The starting design is a 91-residue minibinder, built from three helices and an N-terminal loop, and its target is a tail terminator protein. All structures and binding outcomes here come from computation, and none has been measured.

Target sequence: MPDSFRLTTLKALTSALEEITIANGYQHDLADRVHRGRVIVTQEDEIPLVTILEKPVFPEQLPTPGGSAASETKLELLIQGFADDDRRNPTDPAYLLLADVQKRLAVEKLRSDGFDIFGLGERVMSLNIGQGVVRPPDAVVSDTAFFWLPVTLTIGEKFNDPFA

Starting binder sequence: GKAYFGRVPGLEDLPEEFQEKVAAMMNELLVWAIMSSPSDEEIEKRFEKILEEILEAFEEVDSDSDMTEEDLEEVLEKRLDFILEAGEASR

Modelled complex:
């Protein structure tokens, strides 16, 4: 079963983040630690862990009418990272994990001078890496620090052939 | 360390499918608060709609729990406080 280009792009983002490994010169190992669409993380999940969530659209926010046959689609994403413990400086591990994620995304953003983001050619038109927000440990979220990083992908889609 | 994002503490005695419904709805609000930078008033208005739906679903829950609708509202308002804080931090 072929993936749509939207799903191909999201899988490529996932794969790029999973290349955050000590072997590849990073400070963390995120192989098998990056998940799309998981809104619930439990005590059974191993950290460090990264999730990729999409911006919700509520019924009151109607889709933009009248798109063209070939159009730009914005994938508005939230990358969350849950870092390891450090009792001396509790937010430091979240800053370090965020830095690895930002570094990895910058590598992909600049691939072939921006013309081959994620190795997917010019159909990925841009990767916007937003401002990361590091949060201290929180009784409701995580007993270690975490971060939120907004990311926006602009991709070209063909409404008559989403699998192209 | 441990991560436990998404679940709403205080509902453990209720059926798991209800807990997951609540978690999904409240998490949707949280992610929206983080990504869209709405005002506190906008977050609270959306929460009121979500609370209505949750309370309606709660009336149909068949469980031995002694939790009342007032108890449930208190739990969810505590979760709303966290969501408002997350929205402020993201603005």
């Amino acid at each position: 079963m072929p993936d749509s280009f939207r799903l191909t792009t999201l899988k490529a983002l996932t794969s790029a983040l999973e290349e955050i490994t000590i072997a590849n010169g990073y400070q963390h190992d995120l192989a098998d630690r990056v998940h799309r669409g998981r809104v619930i993380v439990t005590q059974e999940d191993e950290i460090p862990l990264v999730t990729i969530l999409e911006k919700p659209v509520f019924p009151e926010q109607l889709p933009t009418p009248g798109g063209s046959a070939a159009s730009e689609t914005k994938l508005e994403l939230l990358i969350q990272g849950f870092a390891d413990d450090d009792r001396r400086n509790p937010t430091d591990p979240a800053y370090l994990l965020l830095a690895d994620v930002q570094k990895r995304l910058a590598v992909e953003k600049l691939r072939s001078d921006g013309f081959d983001i994620f190795g997917l050619g010019e159909r990925v038109m841009s990767l916007n890496i937003g401002q990361g927000v590091v949060r201290p440990p929180d009784a409701v979220v995580s007993d270690t620090a975490f971060f939120w990083l907004p990311v926006t992908l602009t991709i070209g889609e063909k409404f008559n052939d989403p699998f192209a | 360390g441990k991560a436990y994002f998404g679940r709403v503490p205080g509902l453990e005695d209720l059926p798991e499918e209800f807990q997951e419904k609540v978690a999904a709805m409240m998490n949707e609000l949280l992610v929206w608060a983080i990504m869209s930078s709405p005002s506190d008033e906008e977050i609270e208005k959306r929460f009121e709609k979500i609370l209505e739906e949750i309370l309606e679903a709660f009336e149909e829950v068949d469980s031995d729990s002694d939790m009342t609708e007032e108890d449930l509202e208190e739990v969810l308002e505590k979760r709303l406080d966290f969501i408002l804080e997350a929205g402020e931090a993201s603005r």

The binder's N-terminal loop runs between the target's loops around Val41 and Val141, making backbone hydrogen bonds to both. Helix 1 lies across the target's Val39, Pro56, Leu78 and Trp148, helix 2 reaches its Phe58 and Glu60, and helix 3 meets its Arg135 and Trp148. Each design is compared with its parent, the best design up to that point.

## Design 1: position 34

Isoleucine 34, in the binder's helix 1, rests against the target's Leu78 and Trp148 and is mutated to asparagine. Carrying this mutation, the binder is predicted to bind far more weakly than the parent, which is retained. No reliable bound arrangement emerges, so the new contacts are unknown. A polar amide probably suits this hydrophobic patch poorly.

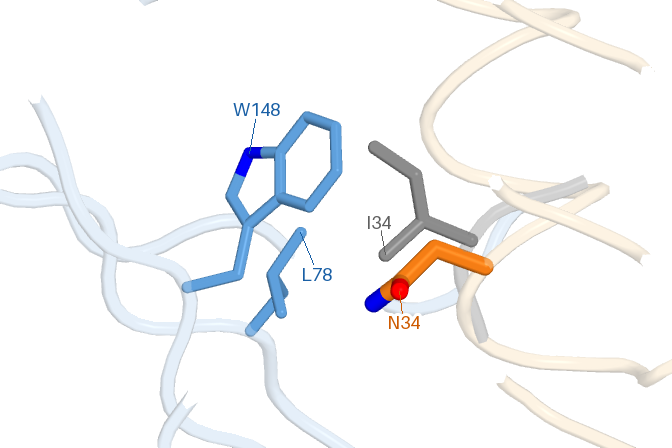
Isoleucine 34 (gray) to asparagine (orange), with the target's Leu78 and Trp148 (blue). Dashes in these pictures mark polar contacts in a single prediction; some don't hold up in repeat predictions, and the text doesn't count them.

## Design 2: position 2

Lysine 2 of the binder's loop touches the target's Gln43 and hydrogen-bonds through its backbone to Ser142 and Asp143. If it becomes glutamate, predicted binding is comparable, and the parent stays. Glu2 keeps these contacts, despite a like charge on the target's Asp143 nearby. Backbone bonds need no particular side chain, which may explain the tolerance.

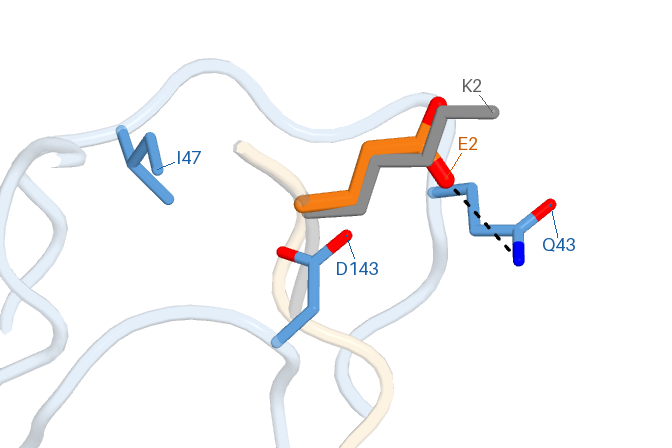
Lysine 2 to glutamate, with the target's Gln43, Ile47 and Asp143.

## Design 3: position 49

Lysine 49 in helix 2, which forms a salt bridge with the target's Glu60, is mutated to asparagine. Modelled binding afterwards is about the same, so the mutation is not kept. Asn49 has no lasting contact with the target. The lost bridge seems to be worth little, perhaps because the binder's Arg46 also pairs with Glu60.

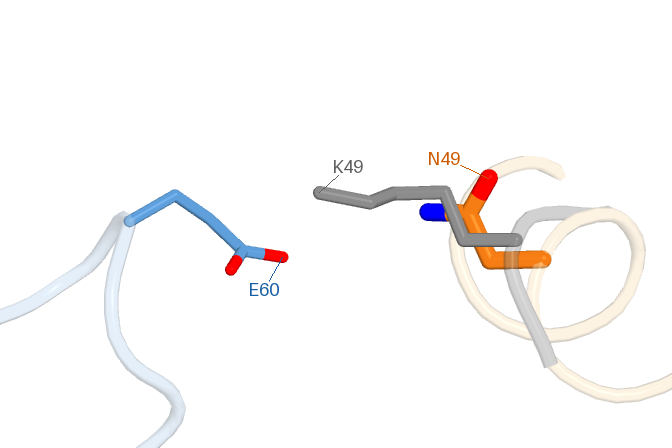
Lysine 49 to asparagine, with the target's Glu60.

## Design 4: position 82

The binder's phenylalanine 82, in helix 3 against the target's Asp138 and Val141, is mutated to asparagine. The prediction is worse binding, and the parent stands. Asn82 touches the target's Val140 instead, and the binder's residues 2 to 4 lose backbone hydrogen bonds. The ring may help hold the target's loop where the binder's N-terminus can pair with it.

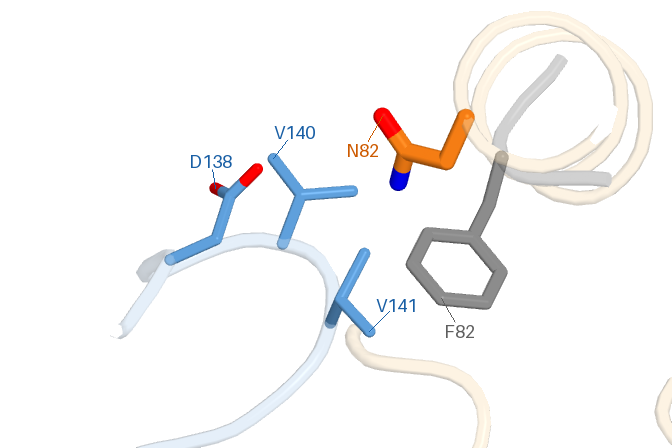
The binder's phenylalanine 82 to asparagine, with the target's Asp138, Val140 and Val141.

## Design 5: position 5

Phenylalanine 5 in the binder's loop is mutated to valine. The ring lies against the target's Gln80, Phe82 and Val141, while its backbone bonds to Val41 and Val141. With valine, the binder is predicted to be impaired, so phenylalanine stays. Val5 keeps the backbone bonds but its side chain reaches only the target's Phe82, suggesting that it is too small for the site.

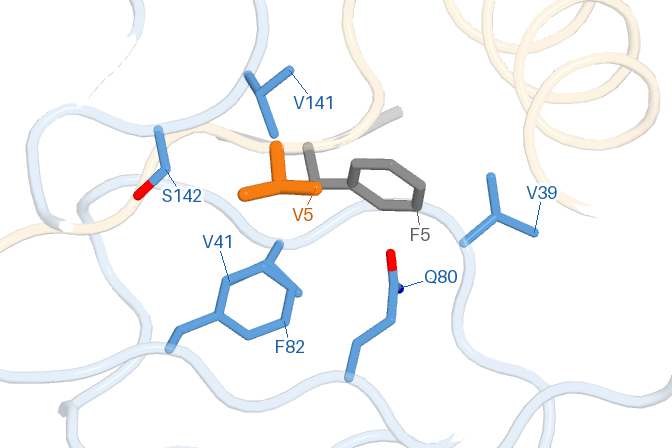
Phenylalanine 5 to valine, with target residues including Gln80, Phe82 and Val141.

## Design 6: position 4

The binder's tyrosine 4 lies along the target's Gln43 and the stretch from Ala139 to Asp143. If it is mutated to arginine, binding is expected to be better, and this design becomes the parent. Arg4 contacts the target's Val41, Thr42, Gln43 and Asp143, with backbone bonds to Val41 and Asp143. The binder's Phe5 and Phe82 also gain contact with the target's Phe146. A long, positive side chain plausibly suits this acidic neighbourhood and lets the loop settle differently.

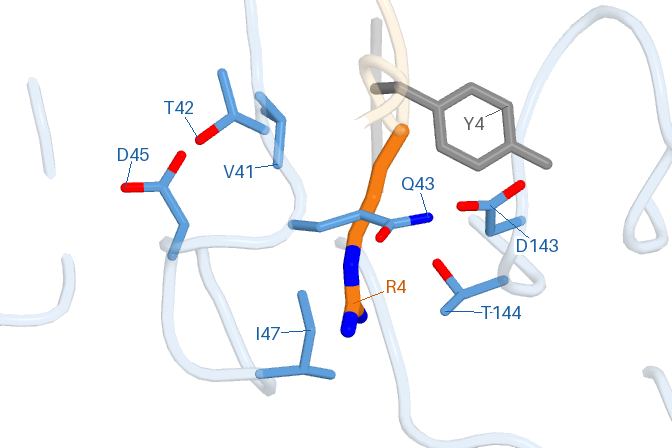
Tyrosine 4 to arginine, with target residues including Val41, Thr42, Gln43 and Asp143.

## Design 7: positions 4 and 27

The binder's arginine 4, spanning the target's Val41 to Gln43 and Asp143, becomes asparagine. Asparagine 27 in helix 1, against the target's Val39, becomes glutamine. Predicted binding after both mutations is reduced, and neither is kept. Asn4 only grazes the target, whereas Gln27 keeps the Val39 contact and bonds to its backbone. Position 4 is the likelier cause, though the effects are not separated.

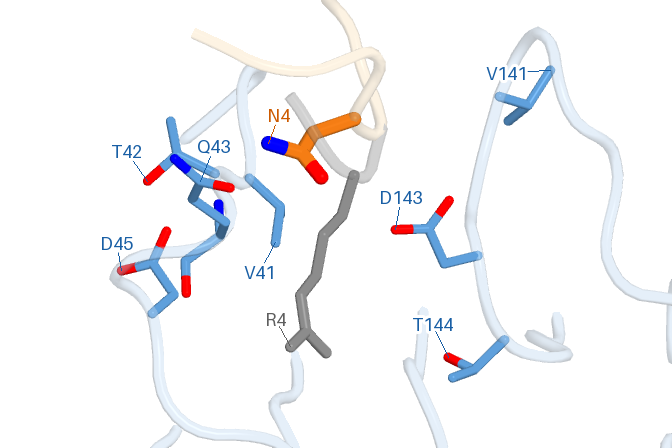
Arginine 4 to asparagine, with target residues including Val41, Thr42, Val141 and Asp143.

## Design 8: positions 5 and 46

The binder's phenylalanine 5, against the target's Phe82, Val141 and Phe146, becomes arginine. Arginine 46 in helix 2, which touches the target's Phe58 and pairs with Glu60, becomes glutamine. The computed verdict is far worse binding, leaving the parent in place. Arg5 forms a salt bridge with the target's Asp143 but leaves Val141 and Phe146, and Gln46 loses Glu60. New polar contacts may be poor compensation for ring packing, but either mutation could contribute.

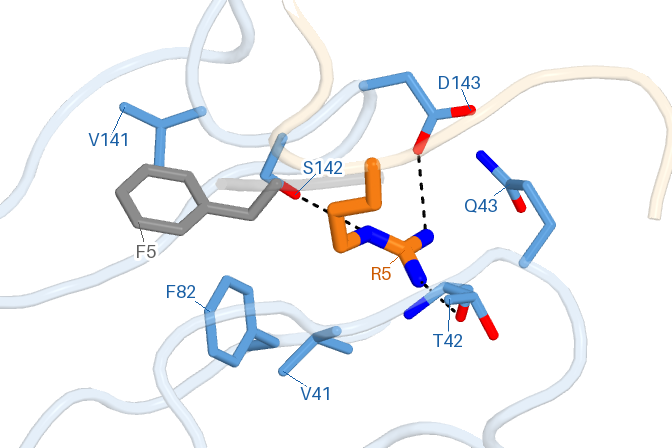
Phenylalanine 5 to arginine, with target residues including Phe82, Val141, Ser142 and Asp143.

## Design 9: positions 46 and 82

The binder's arginine 46, beside the target's Phe58 and Glu60, becomes tyrosine. Its phenylalanine 82, now against the target's Val141, Phe146 and Trp148, becomes proline. This binder is predicted to be severely impaired and is set aside. Tyr46 trades the salt bridge for a hydrogen bond to the target's Gln61, and Pro82 only brushes Val141. Proline removes the ring and may distort helix 3, making it the stronger suspect.

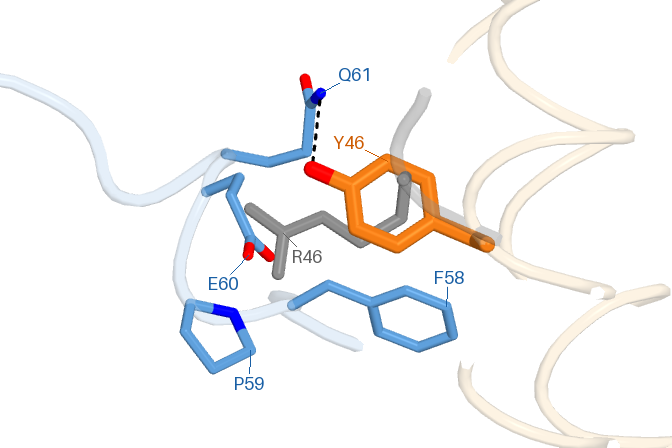
Arginine 46 to tyrosine, with the target's Phe58, Pro59, Glu60 and Gln61.

## Design 10: position 34

The binder's isoleucine 34 still lies against the target's Leu78 and Trp148. If it is mutated to serine, binding is expected to be far poorer, so the parent stays. Ser34 touches Trp148 but loses Leu78. Together with the asparagine result, this suggests that the position needs hydrophobic bulk.

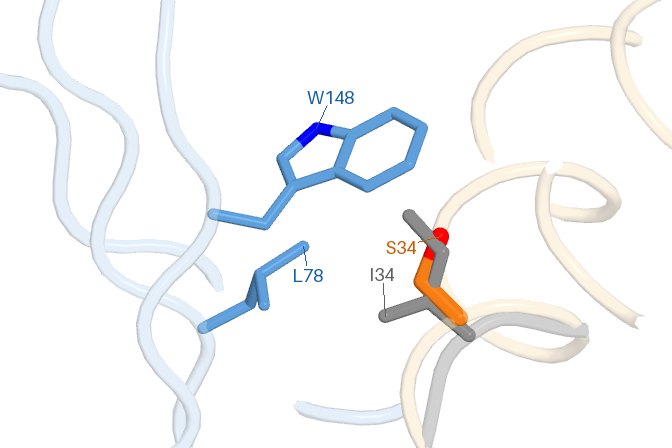
Isoleucine 34 to serine, with the target's Leu78 and Trp148.

## Design 11: positions 24 and 27

In helix 1, alanine 24, which grazes the target's Val39, becomes serine, and asparagine 27, which rests on it, becomes tryptophan. Modelled binding drops sharply, and both mutations are discarded. Ser24 makes no stable contact, while Trp27 extends to the target's Leu53 and Gln80. The binder's Arg4 loses its backbone bond and packing with the target's Asp143, so the large ring may be displacing the loop, though it is not tested alone.

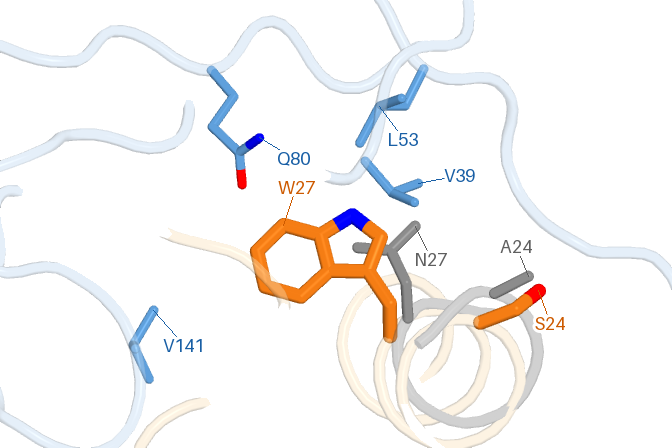
Asparagine 27 to tryptophan and alanine 24 to serine, with the target's Val39, Leu53, Gln80 and Val141.

## Design 12: positions 5 and 30

The binder's phenylalanine 5, against the target's Phe82, Val141 and Phe146, becomes tyrosine. Leucine 30 in helix 1, just within reach of the target's Trp148, becomes phenylalanine. The prediction is better binding, making this the new parent. Tyr5 keeps the ring contacts, touches the target's Ser142 and hydrogen-bonds to its Gln80, while Phe30 settles against Trp148. Both seem to fill their sites more fully, and the gain cannot be assigned to either alone.

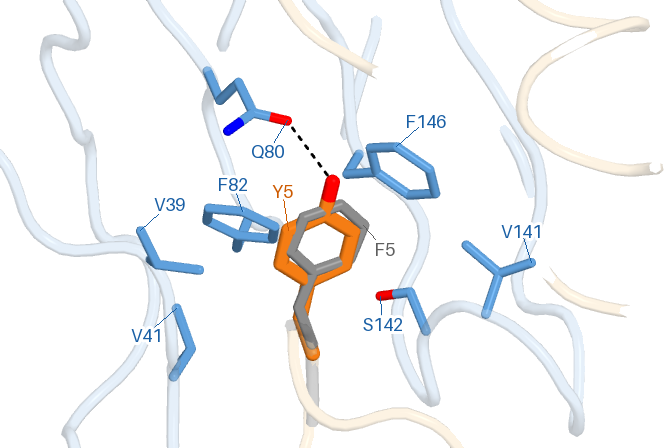
Phenylalanine 5 to tyrosine, with target residues including Gln80, Phe82, Val141 and Phe146.

## Design 13: position 20

Glutamate 20 in helix 1, touching the target's Ile40, is mutated to tryptophan. The binder is predicted to be greatly weakened, and the parent is retained. Trp20 contacts the target's Ile40 and Thr42, but the binder's Arg4, Tyr5 and Arg7 lose contacts with the target's Asp143, Phe146 and Ile40, respectively. The added bulk probably crowds the binder's loop.

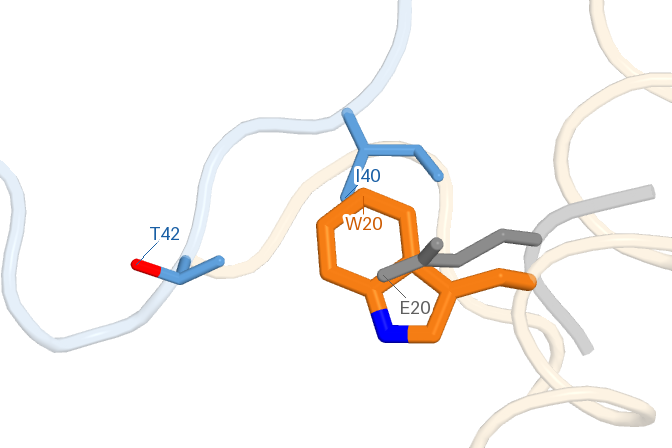
Glutamate 20 to tryptophan, with the target's Ile40 and Thr42.

## Design 14: positions 4 and 27

The binder's arginine 4, which lies along the target's Val41 to Gln43 and now forms a salt bridge with Asp143, becomes leucine. Asparagine 27, against the target's Val39, becomes phenylalanine. With both mutations, binding is expected to be much poorer, and neither is adopted. Leu4 touches only the target's Val141, and Phe27 adds Leu53. Losing arginine's polar contacts, crowding by the new ring, or both could be responsible.

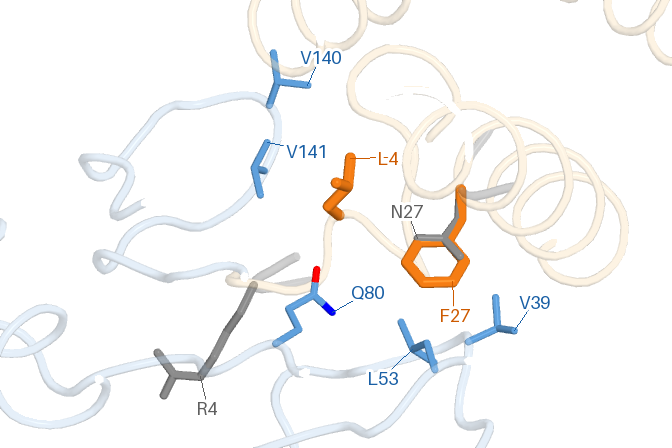
Arginine 4 to leucine and asparagine 27 to phenylalanine, the old binder superimposed on the new pose, with the target's Val39, Leu53, Gln80, Val140 and Val141.

## Design 15: position 46

The binder's arginine 46, contacting the target's Phe58 and Glu60, is mutated to glutamine, this time alone. Predicted binding is essentially unchanged, and the parent stays. Gln46 keeps Phe58 and gives up the salt bridge, which again looks dispensable. Although the parents differ, this points to Arg5 as the main problem in design 8.

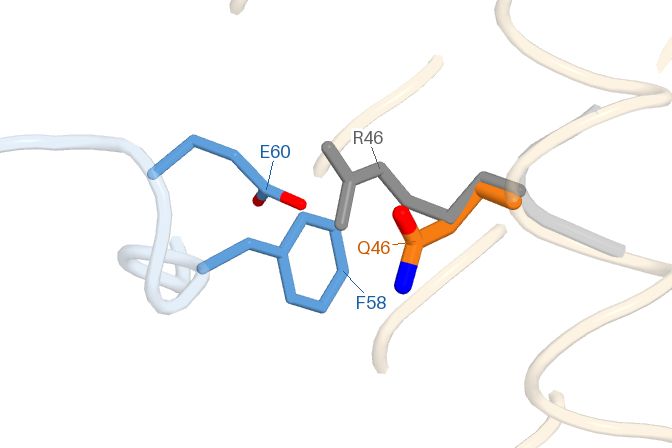
Arginine 46 to glutamine, with the target's Phe58 and Glu60.

## Design 16: position 35

Methionine 35 in helix 1, against the target's Lys55, Glu76, Leu77 and Leu78, is mutated to leucine. The computed verdict is better binding, and this design becomes the parent. Leu35 exchanges Glu76 for the target's Pro150, and the binder's Phe30 now also reaches Leu78. The branched, less flexible side chain may seat the helix more snugly.

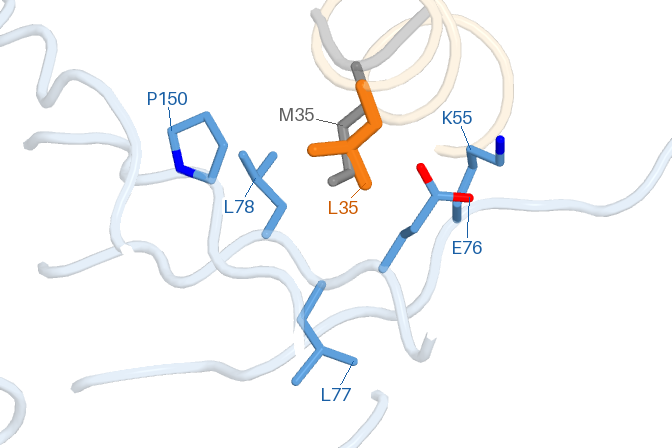
Methionine 35 to leucine, with the target's Lys55, Glu76, Leu77, Leu78 and Pro150.

## Design 17: position 14

Leucine 14, a binder loop residue with no persistent target contact, is mutated to glutamate. The binder is predicted to bind about as well as the parent, which is kept. Glu14 also stays clear of the target, the likely reason it matters little, although the contacts of the binder's Arg4 shift somewhat.

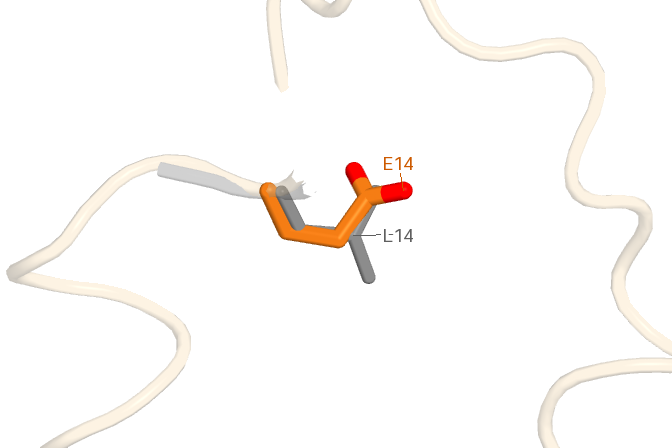
Leucine 14 to glutamate, with no target residue near enough to show.

## What the target wants

The best design is design 16, which carries Arg4, Tyr5, Phe30 and Leu35. It is predicted to bind far better than the starting design, with a confidently modelled interface.

Final binder sequence: GKARYGRVPGLEDLPEEFQEKVAAMMNELFVWAILSSPSDEEIEKRFEKILEEILEAFEEVDSDSDMTEEDLEEVLEKRLDFILEAGEASR

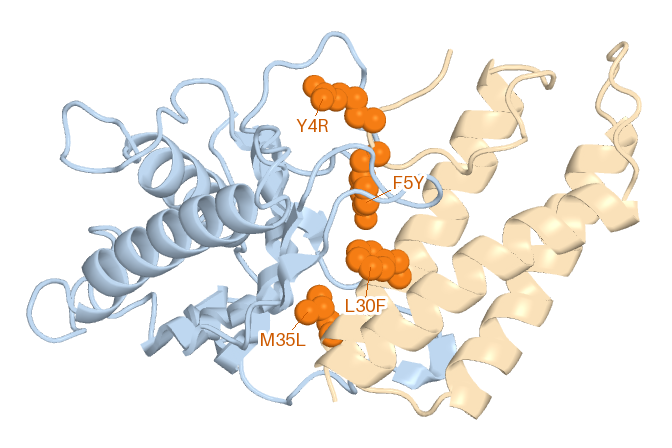
The final complex, with the target pale blue, the binder pale orange and side chains that differ from the start as orange spheres.

The predictions favor a binder anchored in two places. In its N-terminal loop, they favor arginine at position 4, near the target's Asp143, and an aromatic ring at 5, among the target's Gln80, Phe82, Val141 and Phe146. Along helix 1, they favor hydrophobic side chains over the target's Leu78, Trp148 and Pro150: isoleucine at 34, leucine at 35 and possibly phenylalanine at 30. The binder's Phe82 appears to link the two regions.

The charges at binder positions 2, 14, 46 and 49 matter little when changed singly. The predictions argue against small or polar replacements at 34 and 82, losing the ring at 5, and tryptophan at 20. Large rings at 27 also look unfavorable, though they appear only alongside other mutations. On this target, extra contacts seem to be of little use when they unsettle the binder's N-terminal loop.